The target was a Glyoxalase/Bleomycin resistance-like N-terminal domain-containing protein from Bacteroidota: MNNIQFLALQPFIPSGSDFEKAKAFFTELGFTVNWSDGSYAGLEKDSCRFILQKYDQPQFAENLMLTIAVNDVAAFRDEVLARELPEKYGIRIGGIQSQPYGKEVNLIDPAGVCWHFVE

The starting binder was a nanobody (VHH) of 120 residues: EVQLVESGGGLVQAGGSLRLSCAASGFSVSRNLMTWYRQAPGKEREWVAAIRSDGRLFYADSVKGRFTISRDNSKNTVYLQMNSLKPEDTAVYYCNVTPHGALEEEDQYWGQGTQVTVSS

The site lay mainly on the target's strands and adjoining loops. The binder's CDR1 met target Asn63 and Met65, while CDR2 and framework Trp47 covered the target's Pro100–Tyr101 loop. CDR3 stretched from target Met65 and His116 to the loop around Gly94. Both chains are numbered sequentially, without an antibody scheme.

All structures and outcomes here were computed, and none was tested in the laboratory. Each candidate was compared with the template, the best design up to that point.

## Candidate 1: position 104

The CDR3 substitution p.Glu104Asn left the ranking about level and was not kept. Asparagine retained the hydrogen bond to the target's Gly95 backbone but lost the packing against Gly94. Nearby, binder Leu103 switched its backbone hydrogen bond from target Gly95 to Gln97, which lost its bond to binder Ala102.

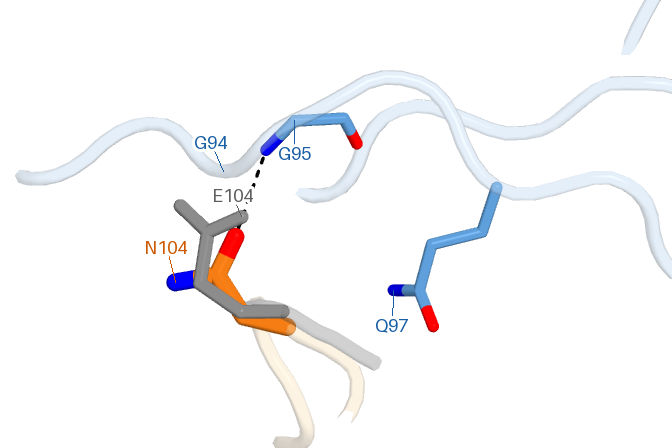
The p.Glu104Asn substitution, with the old side chain in gray, the new one in orange, and target Gly94, Gly95 and Gln97 in blue. Throughout, dashed lines are the polar contacts of just the one model drawn; the text follows the consensus of the predictions, so the two can differ.

## Candidate 2: position 100

With p.His100Trp in CDR3, the design ranked better and became the template. Histidine had packed against target Met65 and His116, hydrogen-bonding to His116 and the Leu64 backbone. Tryptophan kept that packing, reached target Leu66, and bonded to the Cys114 backbone and, through its own backbone, to His116. Its broader ring probably covered this largely nonpolar patch more fully.

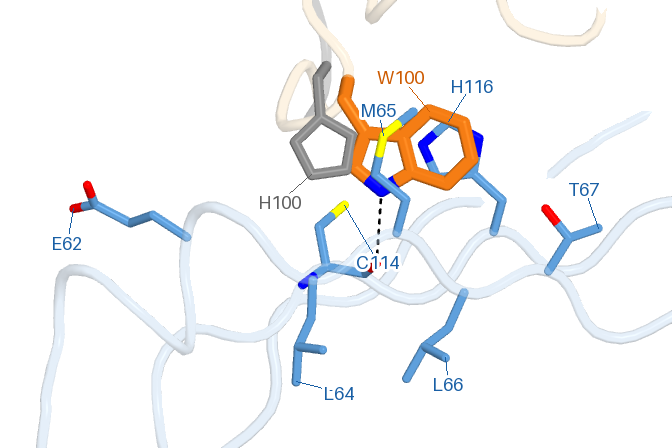
Binder p.His100Trp beside target Leu64, Met65, Leu66, Cys114 and His116.

## Candidate 3: position 100

At the same position, p.Trp100Leu ranked far worse, so tryptophan stayed. The complex could not be modelled reliably, leaving no contacts to compare. The result suggested that hydrophobicity alone could not replace a flat ring bearing a hydrogen-bond donor.

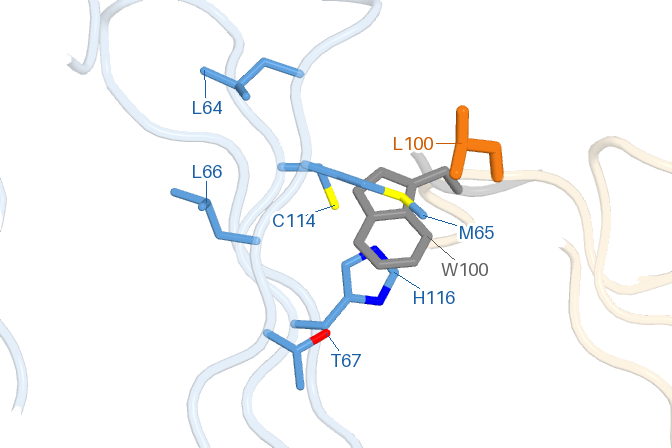
Binder p.Trp100Leu with target Met65, Leu66, Cys114 and His116.

## Candidate 4: position 101

After p.Gly101Arg in CDR3, predicted affinity rose sharply, giving a new template. Glycine had only grazed target Ile108 and Cys114. Arginine lay against target Glu62 and hydrogen-bonded to the Gly112 backbone, while binder Trp100 gained packing with target Cys114. Its reach probably mattered, and its positive charge may have suited the acidic neighbor.

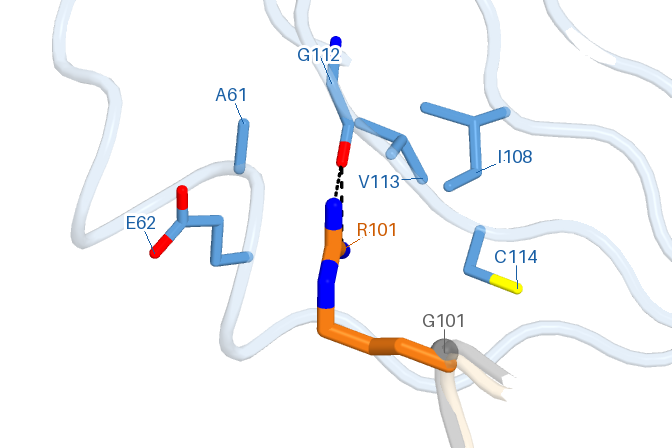
Binder p.Gly101Arg among target Glu62, Ile108, Gly112 and Cys114.

## Candidate 5: positions 52 and 100

The pair p.Arg52Ser/p.Trp100Arg ranked worse and was dropped. In CDR2, serine lost arginine's packing against target Tyr101. In CDR3, Arg100 engaged target Asn63 and still met Met65 and His116, but gave up Leu66 and Cys114. Either substitution could have been responsible.

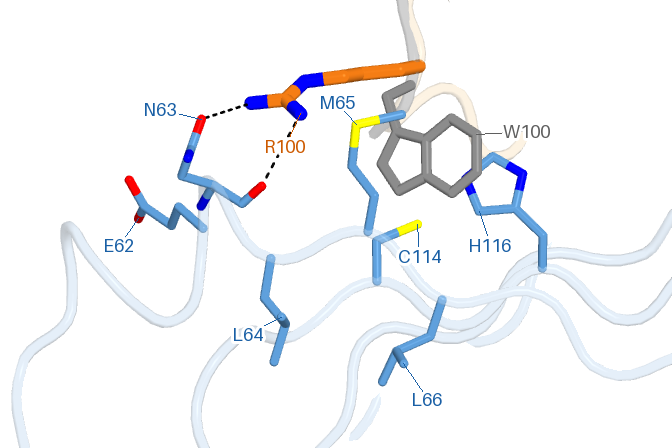
Binder p.Trp100Arg near target Asn63, Met65, Leu66, Cys114 and His116.

## Candidate 6: positions 33 and 58

With p.Leu33Tyr/p.Phe58Leu, predicted affinity fell and the template stood. In CDR1, Tyr33 kept its contact with target Tyr101 and added packing and a hydrogen bond to His116. In CDR2, Leu58 still rested on target Pro100 and Tyr101, and CDR3 gained contacts too. These changes did not explain the decline.

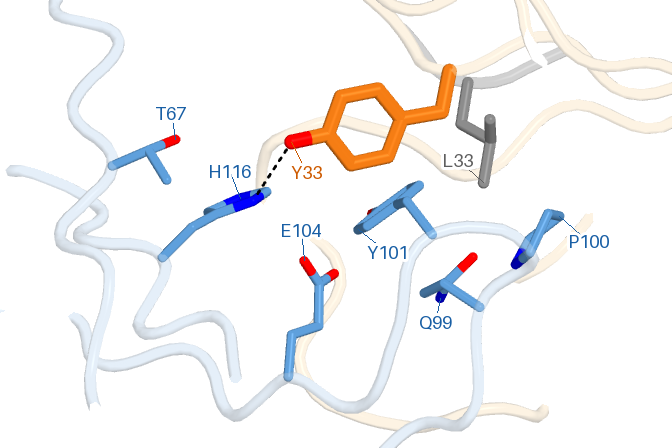
Binder p.Leu33Tyr beside target Tyr101 and His116.

## Candidate 7: position 102

In CDR3, p.Ala102Ser made little difference and was not adopted. Both residues hydrogen-bonded to target Asn106 through their backbone, which may explain why either small side chain served. Binder Trp100 lost its bond to the target's Cys114 backbone without evident cost.

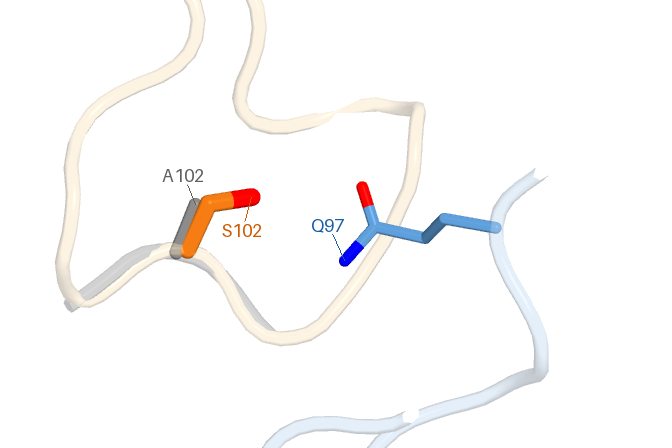
Binder p.Ala102Ser next to target Gln97.

## Candidate 8: position 103

The CDR3 substitution p.Leu103Asp ranked far worse, and leucine remained. Leucine had nestled among target Arg92, Gly94, Asn106 and Ile108. Aspartate formed a salt bridge with Arg92 but lost Asn106 and Ile108, and binder Glu104 stopped packing against target Gly94. The charge pair apparently could not repay the lost nonpolar contact and the cost of stripping water from a carboxylate.

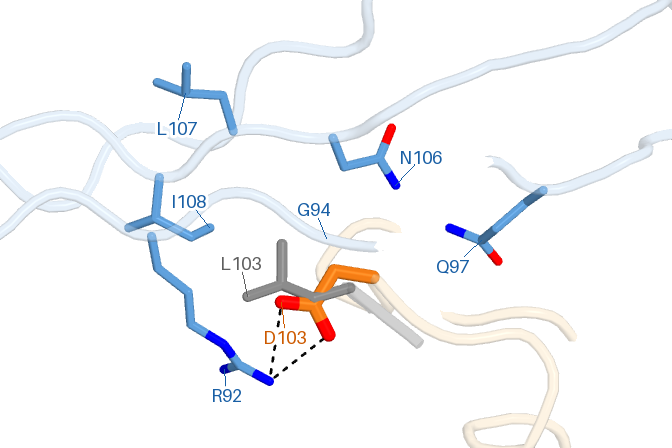
Binder p.Leu103Asp among target Arg92, Gly94, Asn106 and Ile108.

## Candidate 9: position 30

With p.Ser30Asn in CDR1, predicted affinity held roughly steady and the template was unchanged. Neither residue made lasting contact with the target, consistent with a position outside the interface.

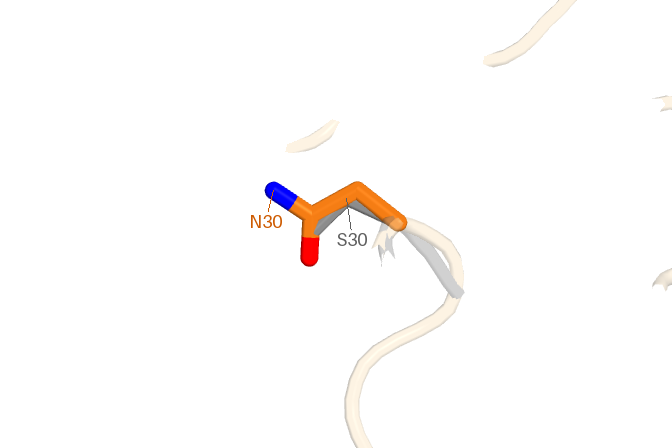
Binder p.Ser30Asn, with no target residue close enough to draw.

## Candidate 10: positions 31 and 53

Combining p.Arg31Gln/p.Ser53Arg made predicted affinity fall steeply, and neither was kept. In CDR1, Arg31 had hydrogen-bonded to target Asn63 and leaned on Met65, whereas glutamine held neither. In CDR2, Arg53 packed against target Met65, but binder Trp100 lost its hold on target Leu66 and Cys114. The damage could not be assigned to one substitution.

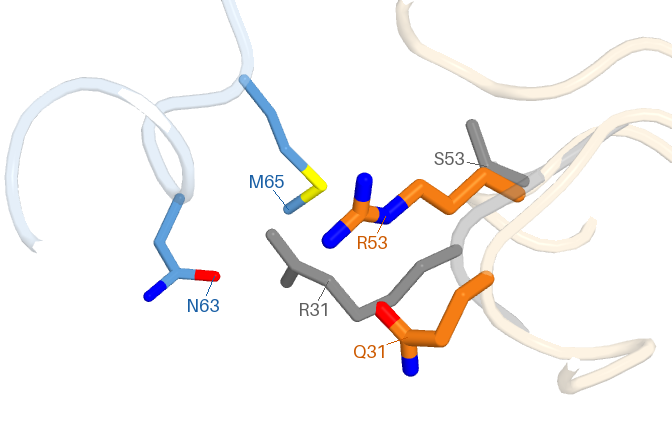
Binder p.Arg31Gln/p.Ser53Arg with target Asn63 and Met65.

## Candidate 11: position 101

In CDR3, p.Arg101Asn ranked far worse, so arginine was retained. Asparagine touched target Cys114 but lost Glu62 and the Gly112 backbone, probably because it was too short. A new hydrogen bond from binder Arg52 to target Thr67 did not compensate.

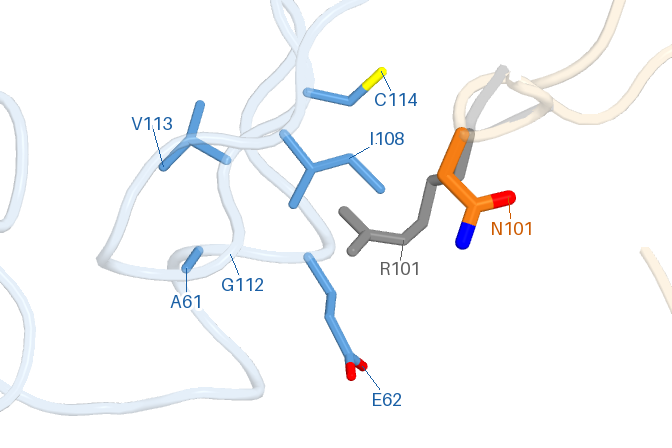
Binder p.Arg101Asn near target Glu62, Gly112 and Cys114.

## Candidate 12: position 104

Repeated on the current template, p.Glu104Asn again ranked about the same and was set aside. The hydrogen bond to the target's Gly95 backbone survived while packing against Gly94 disappeared, suggesting that this packing contributed little.

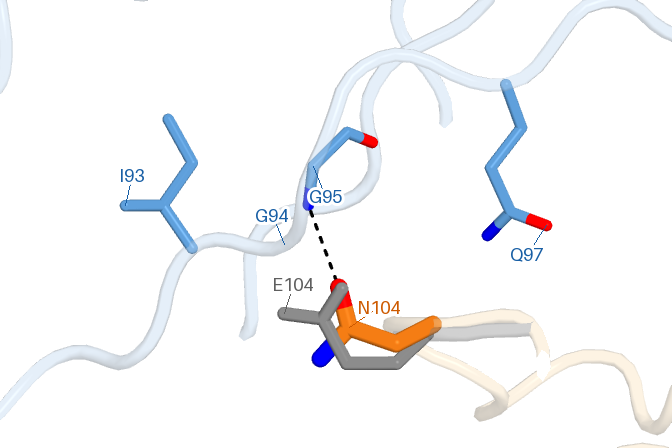
Binder p.Glu104Asn beside target Ile93, Gly94, Gly95 and Gln97.

## Candidate 13: position 98

The CDR3 substitution p.Thr98Gln left predicted affinity essentially unchanged and was not carried forward. Threonine had only brushed target Gln99, whereas the longer glutamine hydrogen-bonded to both Gln97 and Gln99. Such bonds may bring little net gain when they replace bonds to water.

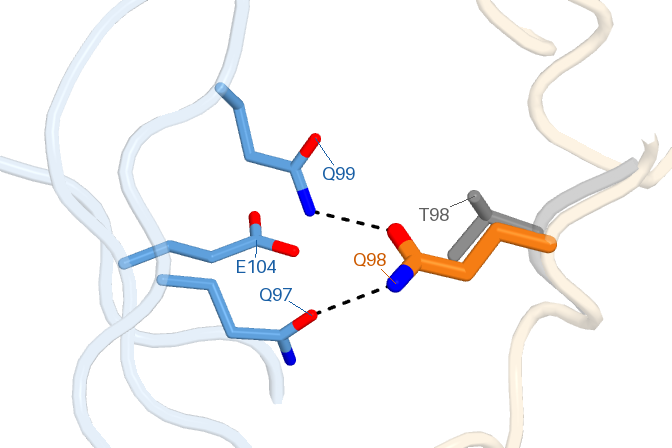
Binder p.Thr98Gln with target Gln97, Gln99 and Glu104.

## Candidate 14: positions 102 and 103

The CDR3 pair p.Ala102Asn/p.Leu103Trp ranked far worse and was discarded. No dependable binding arrangement emerged. Larger side chains may have crowded the surface around target Asn106, which both original residues had contacted, but this remained conjecture.

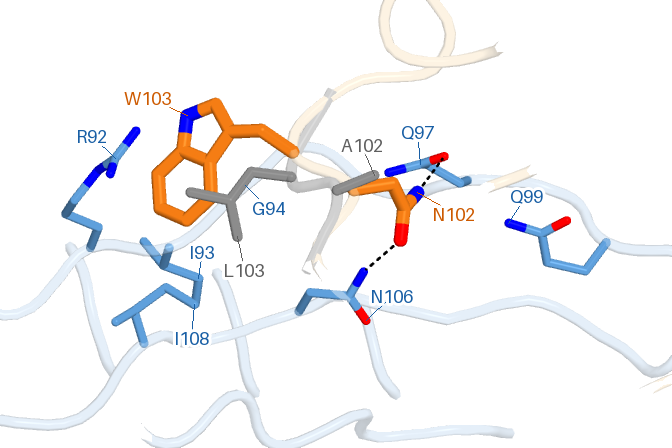
Binder p.Ala102Asn/p.Leu103Trp with target Arg92, Gly94, Gln97, Asn106 and Ile108.

## Candidate 15: positions 50 and 98

With p.Ala50Thr/p.Thr98Gln, predicted affinity rose, and both entered the template. In CDR2, Thr50 packed against target Pro100 as alanine had, while binder Gln98 again bonded to target Gln97 and Gln99. Binder Trp100 gained contact with target Thr67, and binder Leu33 lost target Tyr101. Since p.Thr98Gln alone had been neutral, threonine probably contributed, either by itself or together with glutamine.

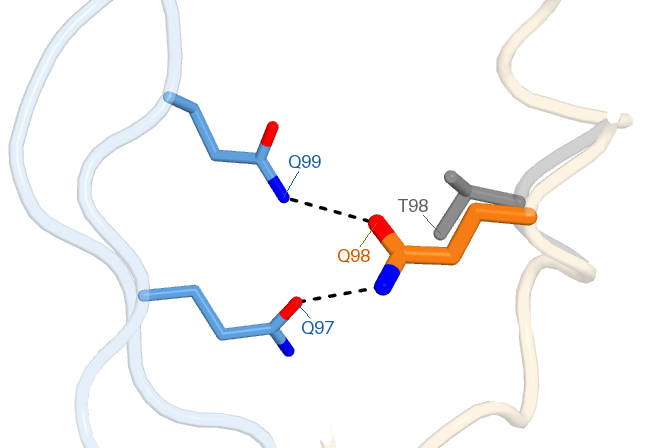
Binder p.Thr98Gln beside target Gln97 and Gln99.

## Candidate 16: position 53

In CDR2, p.Ser53Gly ranked worse, leaving serine in place. Its faint contact with target Met65 vanished, and target Thr67 traded packing with binder Trp100 for a hydrogen bond with binder Arg52. Glycine may have loosened the loop, though the contacts did not establish this.

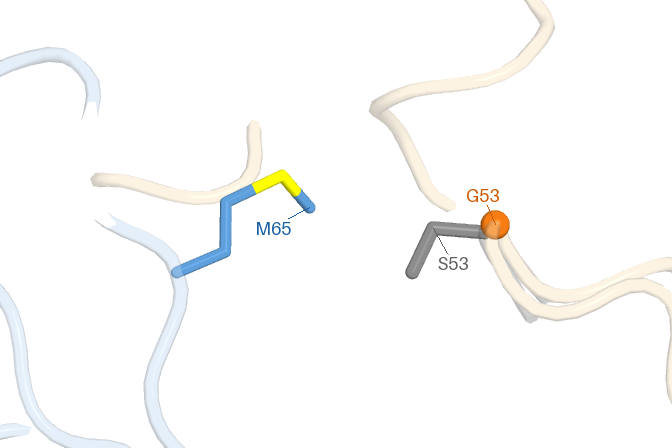
Binder p.Ser53Gly near target Met65.

## The resulting design

The best design carried p.Ala50Thr/p.Thr98Gln/p.His100Trp/p.Gly101Arg. It ranked far better than the start, and its interface was predicted with confidence.

Its sequence was: EVQLVESGGGLVQAGGSLRLSCAASGFSVSRNLMTWYRQAPGKEREWVATIRSDGRLFYADSVKGRFTISRDNSKNTVYLQMNSLKPEDTAVYYCNVQPWRALEEEDQYWGQGTQVTVSS

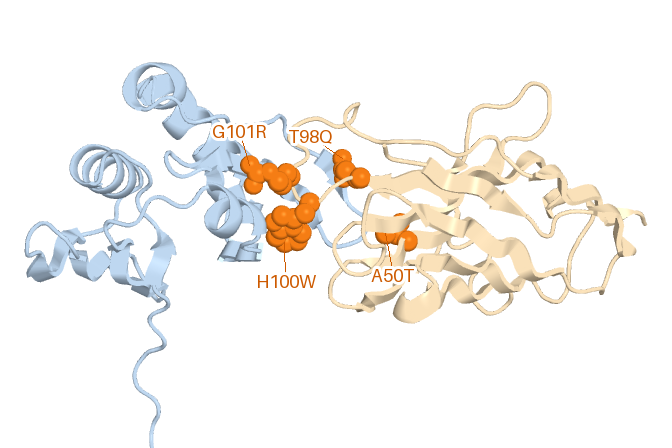
The final complex, with the target in pale blue, the binder in pale orange and the substituted side chains as orange spheres.

## What the predictions favored

CDR3 carried much of the modelled interface. The predictions favored a broad aromatic ring at binder position 100, over target Met65, Leu66 and His116, and a long arginine at 101, reaching target Glu62 and Gly112. At binder 103 they preferred a medium-sized nonpolar side chain against target Asn106 and Ile108. Binder 102 tolerated alanine or serine, and 104 glutamate or asparagine.

Elsewhere, they favored keeping binder Ser53 and pairing Thr50 with Gln98. Binder Arg31 at target Asn63, and binder Arg52 and Phe58 on the target's Pro100–Tyr101 loop, also seemed worth keeping, although each was changed only alongside another substitution.

The changes to avoid in the binder were removing the ring at 100, shortening 101, placing an acid at 103, and enlarging 102 and 103 together. An added hydrogen bond or salt bridge was no guarantee of higher predicted affinity, especially when existing packing was lost.